The target is a BrnT family toxin from Pseudomonadota, possibly just one domain of it.

Target sequence, whose residues carry no prefix: MTFDEAITVFYDDHAILIADPDHSFYEERFLLLGRSERSNILVVVHCERDNNLRIISARKATKQETIQYGRQQ

Starting antibody Fv, with heavy (H:) and light (L:) chains each numbered sequentially: VH: QVQLQQSGAELMNPGASVKISCKSTGYSITSGAMEWVKQRPGHGLEWMGEIFAGYDLTNHNEKFKGKAIFTADASSNTAYMELSSLTSEDSAVYYCARPRRGLGAALGYWGQGTLVTVSA VL: DVLMTQTPLSLPVSLGDQASISCRSSQTNTNIFFPHSLEWYLQKPGQSPKLLIYKISNRASGVPDRVSGSGSGTDFTLKISRVEAEDLGVYYCFQFNNDPGTFGGGTKLEIK

Co-folded model of the target and the binder:
Amino acid sequence: MTFDEAITVFYDDHAILIADPDHSFYEERFLLLGRSERSNILVVVHCERDNNLRIISARKATKQETIQYGRQQ
Amino acid sequence: QVQLQQSGAELMNPGASVKISCKSTGYSITSGAMEWVKQRPGHGLEWMGEIFAGYDLTNHNEKFKGKAIFTADASSNTAYMELSSLTSEDSAVYYCARPRRGLGAALGYWGQGTLVTVSA
Amino acid sequence: DVLMTQTPLSLPVSLGDQASISCRSSQTNTNIFFPHSLEWYLQKPGQSPKLLIYKISNRASGVPDRVSGSGSGTDFTLKISRVEAEDLGVYYCFQFNNDPGTFGGGTKLEIK
Repeated sequence: MTFDEAITVFYDDHAILIADPDHSFYEERFLLLGRSERSNILVVVHCERDNNLRIISARKATKQETIQYGRQQ
Repeated sequence: QVQLQQSGAELMNPGASVKISCKSTGYSITSGAMEWVKQRPGHGLEWMGEIFAGYDLTNHNEKFKGKAIFTADASSNTAYMELSSLTSEDSAVYYCARPRRGLGAALGYWGQGTLVTVSA
Repeated sequence: DVLMTQTPLSLPVSLGDQASISCRSSQTNTNIFFPHSLEWYLQKPGQSPKLLIYKISNRASGVPDRVSGSGSGTDFTLKISRVEAEDLGVYYCFQFNNDPGTFGGGTKLEIK
């Protein structure tokens, strides 16, 4: 999963954002479940540092996560 | 305005197959889920499964895996459910339904229902 | 699968009465992206179900203020403060917090 694809999820107006329940030791993290420009459903772990968006990791959504995203569309 | 229009009632022999259609207007079937619900006479509602035509994904209630097949045709904006190996337990009204955005995935749109009767 | 238990199965009332319908789930929601997706539907005779309440307590468009939903955890309630003829029919709760989606068994609201 490329960083360039993962950042496009932030343009999905219908993406689902939550606070990461497994907070990192030094910073508050968020999970963004949404659709990329390539039509993949991804989970993007990110934070804000120094007023900049920082992507920590990205992965394809599981089947259950994809179902929940799709049902809210 | 979103509408879901289902195909008409079916009288079927045991062991046959039937395909029910659900035509959508005012909503693209590739934008989200189309869900299917069974209601036997005198019984409650039973969620059968769903298709996400835009993601090439189907999801079944395990009880209906092997009984029901969900498909969609984007060019006609129509979803389908095929029931196979029909028995009297398949006699029911079948609904298509769709989540309405902004309502937390609640089923805001429903078809009028299709009665399937399987002769004894 | 989550079992949704509705009580009562039949609720005979007079017009103007208050009505209360209970829905209990067999397990709590484990989905972090979609935590509160309990809904109530009304099905009038010969009609498709219609959404009344979503996300436990939010009324769908056109649903009067006398219809309300509440609850948390595994226990949920639908209340009608003053029953009118248009409220008669079968009420179903529904969850899809956990796949598969499951309906309660239904509660028939009917005239005594």

All structures and effects on binding described here are computed predictions, not measurements.

The first mutant is H:Y55→N/H:R101→T. H:Y55, in CDR-H2, rests against R35, Y69 and G70, while H:R101, in CDR-H3, hydrogen-bonds to H14 and lies against Q73. The predicted effect on binding is strongly detrimental. No reliable pose emerges. Shortening both side chains may remove too much support, but their shares cannot be separated, and the starting design remains the template.

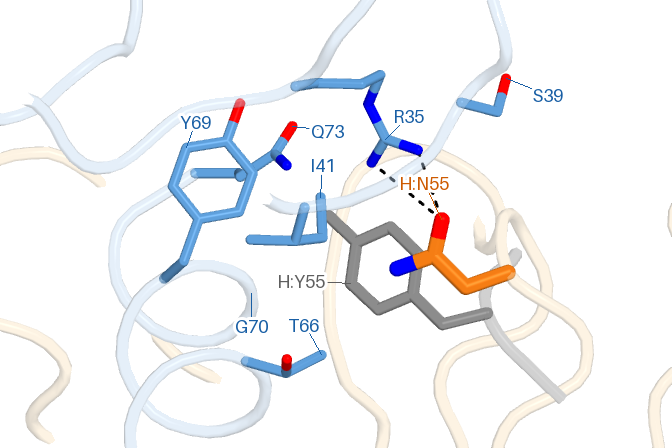
H:Y55→N near R35, Y69 and G70, with the old side chain gray, the new one orange and target residues blue. Throughout, dashed lines are the polar contacts of just the one model drawn; the description keeps to bonds found in a majority of the models.

Next comes H:F52→Q/L:F33→Y. H:F52 covers I67, G70 and R71 on the target's helix, and L:F33, in CDR-L1, meets E65 and a hydrophobic patch of I18, L31, L33 and V43. Swap these in and the binder is predicted to bind much like the template, so neither is kept. The glutamine hydrogen-bonds to the I67 backbone, and the tyrosine keeps part of the patch while hydrogen-bonding to E65. These gains may offset the loss of H:E50's salt bridge to R71.

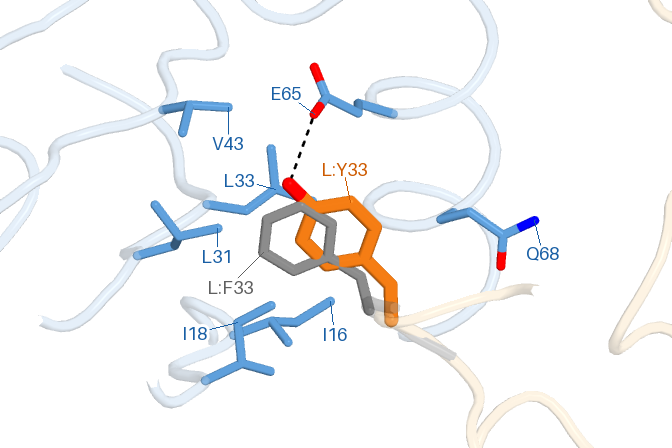
L:F33→Y beside I18, L31, L33 and E65.

H:F52→V/H:R101→K/L:F34→W/L:F94→H revisits the helix and H14 contacts. It also alters L:F34, which lies on Q68 and Q72, and L:F94, which only grazes R71. Here is the computed call: binding is down. Tryptophan keeps the same partners, but valine no longer reaches R71, histidine makes no lasting contact, and lysine loses the hydrogen bond to H14. Any of these losses could contribute.

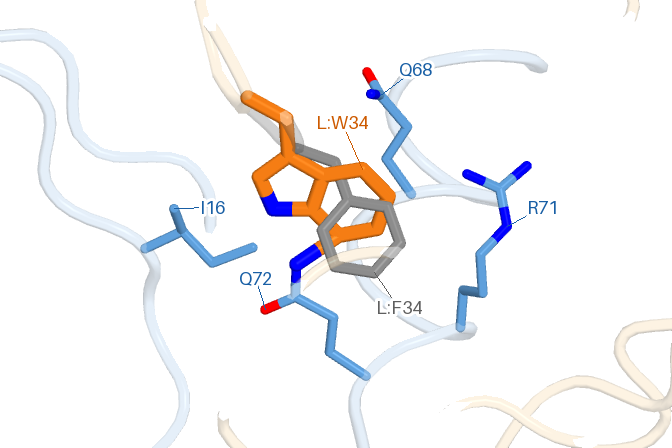
L:F34→W beside Q68 and Q72.

H:A105→Y changes a CDR-H3 alanine that sits against R71 and hydrogen-bonds to it through the backbone. When this mutation is modeled, the complex is destabilized. Tyrosine still touches R71, but the hydrogen bond goes, and R71 trades a salt bridge with H:E35 for one with L:D99. The ring probably crowds the arginine's surroundings.

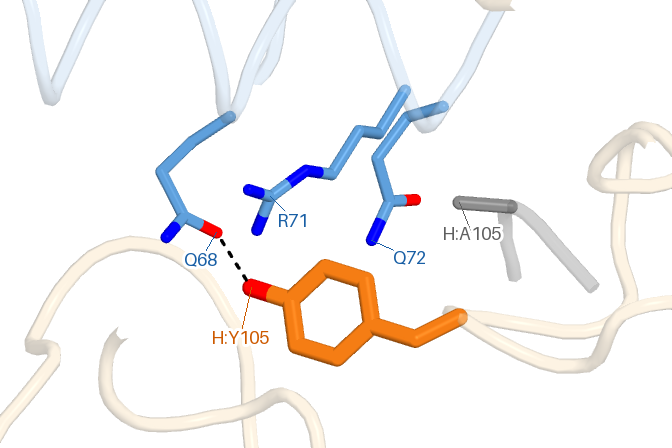
H:A105→Y beside Q68, R71 and Q72.

H:Y55→Q/H:R101→K again replaces the tyrosine on R35, Y69 and G70 and the arginine on H14 and Q73. My read of the prediction is a probable loss in affinity. Both new side chains merely brush the target. Lysine preserves the charge but not the hydrogen bond to H14, suggesting that arginine's reach and flat guanidinium group matter.

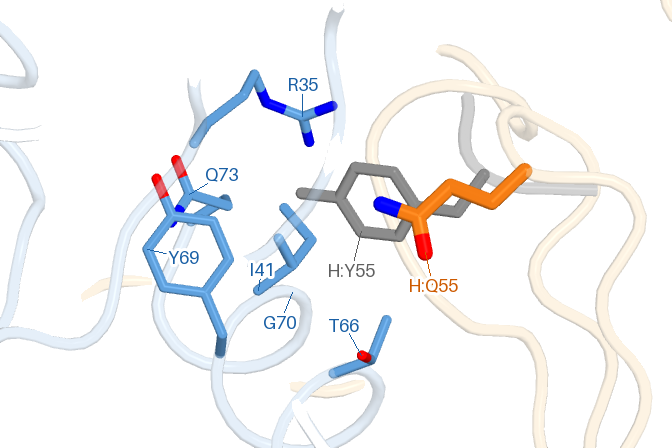
H:Y55→Q near R35, I41 and T66.

In H:P99→Q/L:F34→Y, the CDR-H3 proline starts against R71 and the phenylalanine against Q68 and Q72. I'd call this a predicted winner for binding, and it becomes the template. Glutamine stays on R71 and tyrosine on Q72. Nearby, L:F33 gains a backbone hydrogen bond to Q72, and L:D99 replaces H:E35 as a salt-bridge partner of R71. That exchange also accompanied H:A105→Y, so it cannot explain the gain alone, and neither mutation can be singled out.

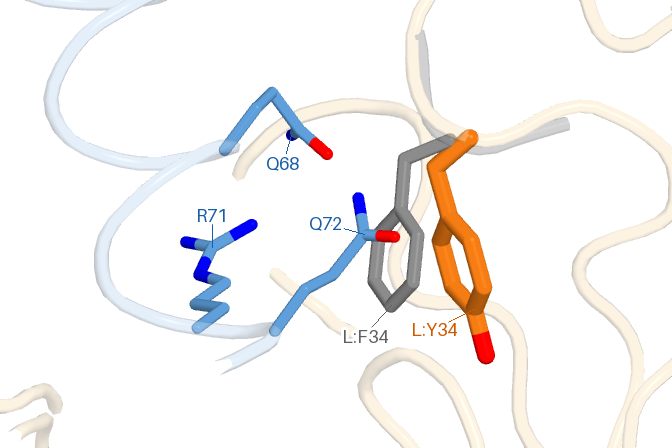
L:F34→Y beside Q68, R71 and Q72.

The next mutant is H:A33→S/H:G104→R/L:F33→Q/L:F96→W. H:A33 skims G70, H:G104 skims R71 and Q72, L:F33 covers the hydrophobic patch, and L:F96 leans on R71. The computed effect on binding is severely detrimental, and the model finds no trustworthy pose. Possible causes include a polar amide on the patch and added bulk and positive charge beside R71.

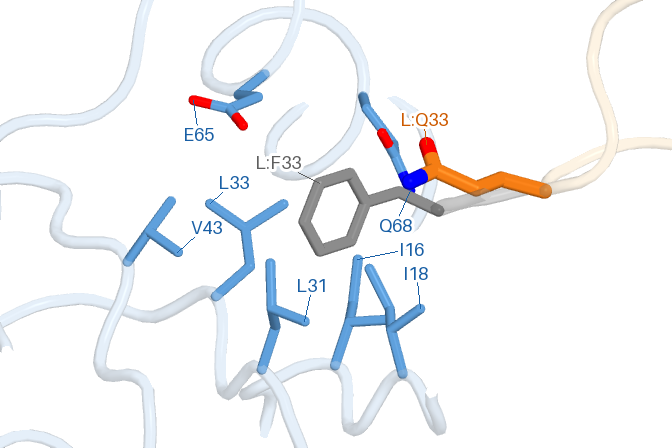
L:F33→Q beside I18, L31, L33 and E65.

H:Y55→A removes the ring that now lies across R35, T66, Y69 and G70. Swap it in and the Fv ends up a stronger binder in the model, so it is carried forward. Alanine hardly reaches T66, but H:A33 now nestles against G70 with a backbone-to-backbone hydrogen bond, and the H:T30 backbone bonds to R35. Removing the ring seems to let CDR-H1 settle closer. This also points to H:R101 as a likely contributor to the losses in the earlier position 55 mutants.

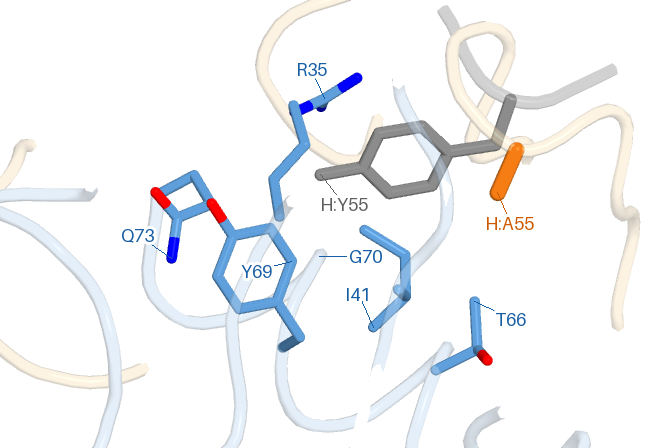
H:Y55→A near R35, T66, Y69 and G70.

H:F52→L/L:F33→V replaces two rings, the first now on I41, T66, Y69 and G70, the second on I18, L33, E65 and Q68. The predicted call is that binding is sharply down. The pose shifts, leaving leucine on I67 and G70 and valine on I16 and Q68, and H:A33 loses its hold on G70. Since glutamine at H:52 was tolerated alongside tyrosine at L:33, the missing light-chain ring is the likelier cause.

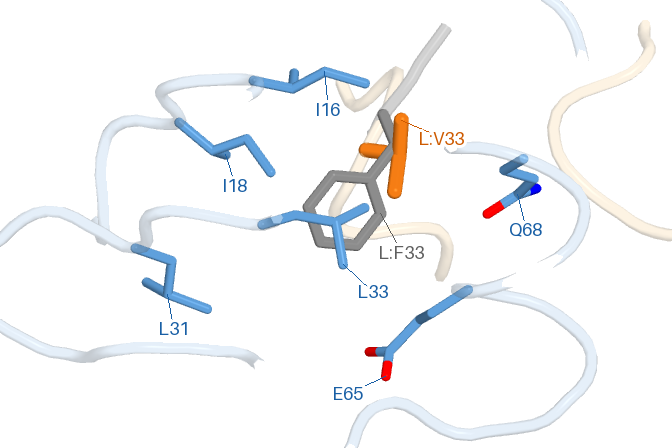
L:F33→V among I16, I18, L33 and Q68.

H:T30→D/H:N59→L/H:Q99→Y/H:R101→G changes residues that touch R35, I67, R71 and the H14 and Q73 pair, respectively. In the model, the complex is destabilized. Tyrosine stays against R71 but lacks the glutamine's hydrogen bond to its backbone, and the other three barely reach the target. The bonds to R35 and H14 also vanish, so the cost is probably shared.

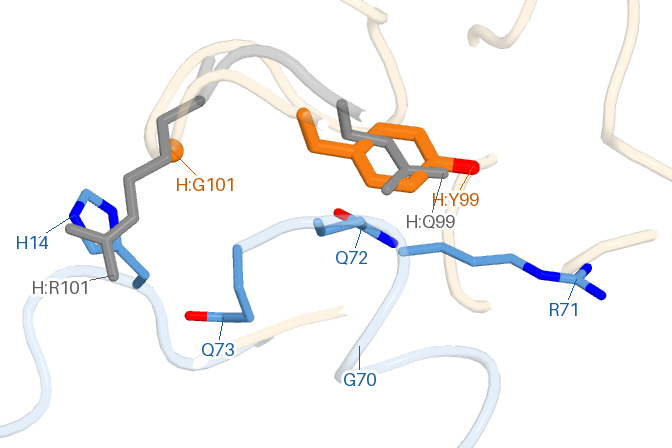
H:Q99→Y/H:R101→G near H14, R71, Q72 and Q73.

H:A33→G/L:F96→D alters the alanine on G70 and the CDR-L3 ring on R71. My read of this model is a probable large loss in affinity. The antibody adopts a different pose, with glycine making no stable contact and aspartate bonding to the backbone of K63 and Q64. An acid might seem a natural partner for R71, but it ends up elsewhere, perhaps because two supports for the helix have gone at once.

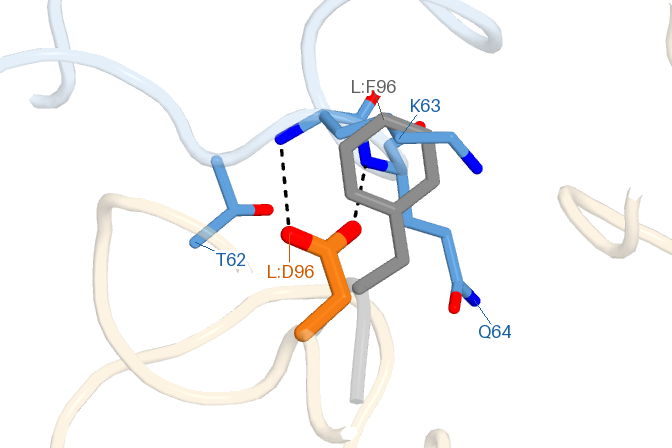
L:F96→D near T62, K63 and Q64, with the old binder laid onto the new pose.

H:G32→E adds a side chain where CDR-H1 passes lightly by G70 and Q73. I'd call it a predicted loser by a wide margin. No dependable pose is found. Charge, bulk or the loss of glycine's backbone freedom could each be responsible.

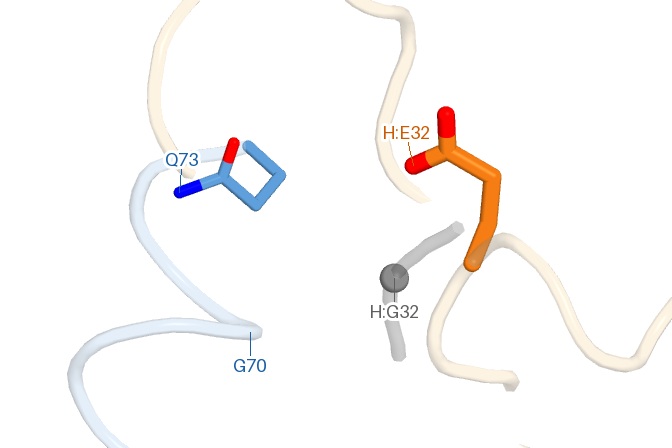
H:G32→E beside G70 and Q73.

In H:N59→S/L:D99→N, the asparagine starts on I67 and the aspartate forms a salt bridge with R71. The predicted effect on binding is neutral, and the template stays. Serine still touches I67, while the new asparagine hydrogen-bonds to Q64 and R71. Those bonds apparently make up for the missing charge.

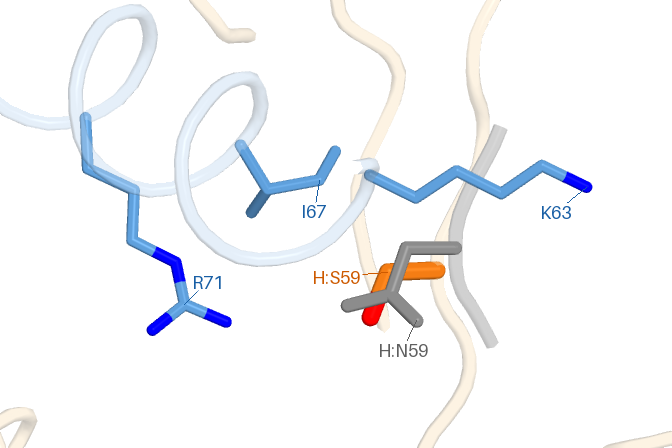
H:N59→S near K63, I67 and R71.

H:G32→L returns to the glycine beside G70 and Q73. Swap it in and the Fv is expected to be a far weaker binder, again without a reliable pose. With both a charged and a hydrophobic side chain faring badly on their own, the position probably needs glycine's small size or flexibility.

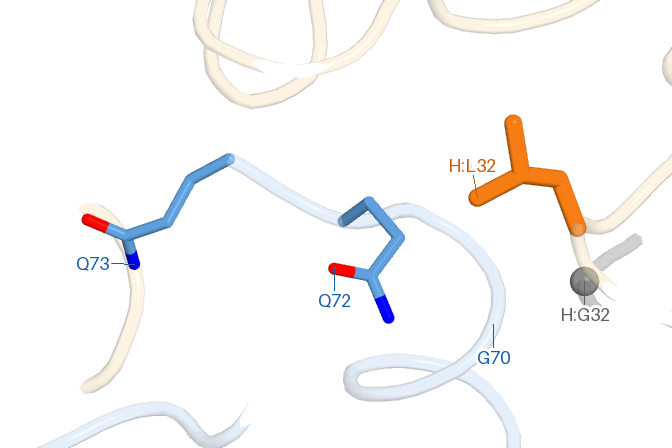
H:G32→L beside G70, Q72 and Q73.

The next mutant is H:A33→N/H:A55→Y/H:R100→K/L:H36→F. H:A33 holds G70, H:A55 grazes T66, and the other two have no persistent target contact. The computed call is that binding is up, and all four mutations enter the template. Asparagine keeps the backbone bond with G70, adds a hydrogen bond to the I67 backbone and touches R71. The restored tyrosine sits differently, against S39, I41 and T66, and bonds to the S39 backbone. The other two still stay clear of the target. The new bonds plausibly explain the gain, and the tyrosine's value appears to depend on its surroundings.

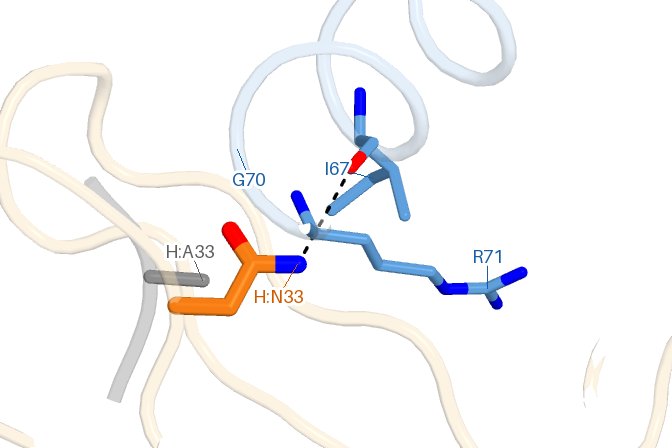
H:A33→N beside I67, G70 and R71.

H:N33→M/H:Q99→P replaces the asparagine bonded to I67 and G70 and the glutamine on R71. When the pair is modeled, the complex is essentially unaffected, so the template stands. Methionine keeps the backbone bond with G70 and lies along I67, G70 and R71, while proline touches R71 and Q73. Nonpolar contact may compensate for the lost side-chain hydrogen bond.

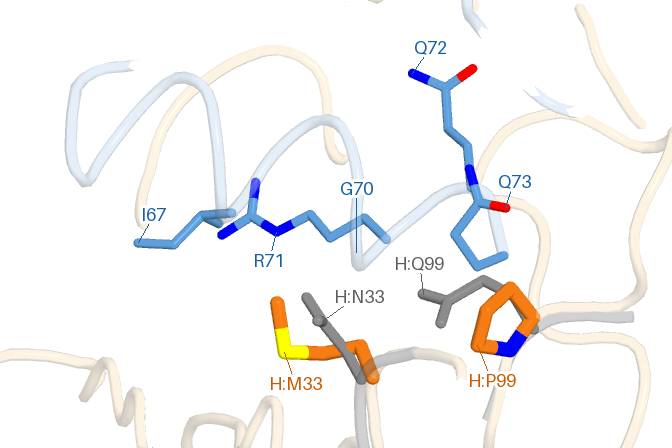
H:N33→M/H:Q99→P near I67, G70, R71 and Q73.

The best design overall carries H:A33→N/H:P99→Q/H:R100→K/L:F34→Y/L:H36→F, with H:Y55 restored. It is predicted to bind far better than the starting antibody, with a confidently modeled interface.

Final sequence: VH: QVQLQQSGAELMNPGASVKISCKSTGYSITSGNMEWVKQRPGHGLEWMGEIFAGYDLTNHNEKFKGKAIFTADASSNTAYMELSSLTSEDSAVYYCARQKRGLGAALGYWGQGTLVTVSA VL: DVLMTQTPLSLPVSLGDQASISCRSSQTNTNIFYPFSLEWYLQKPGQSPKLLIYKISNRASGVPDRVSGSGSGTDFTLKISRVEAEDLGVYYCFQFNNDPGTFGGGTKLEIK

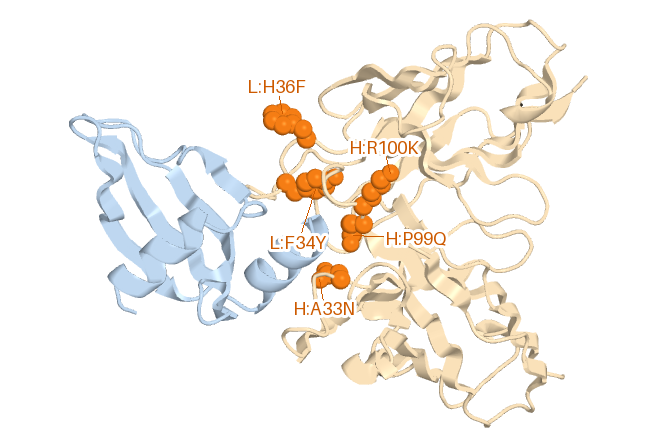
The final complex, with the target pale blue, the binder pale orange and side chains that differ from the start shown as orange spheres.

The predictions favor a close fit around the target's helix from K63 to Q72. R71 is its hub, forming salt bridges with H:E50 and L:D99 and enclosed by H:Q99, H:A105 and L:F96, although an amide at L:99 appears acceptable. At H:33, asparagine or methionine can span I67 to R71 while the backbone bonds to G70. H:F52 and L:Y34 cover more of the helix, and H:55 can be alanine or, in the right surroundings, a tyrosine reaching S39.

Beyond the helix, the models favor an aromatic ring at L:33 over I18, L31 and L33, and arginine at H:101 for H14 and Q73, though neither position was changed alone. The clearest things to avoid are a sizeable side chain in place of H:G32 and a bulky ring at H:105.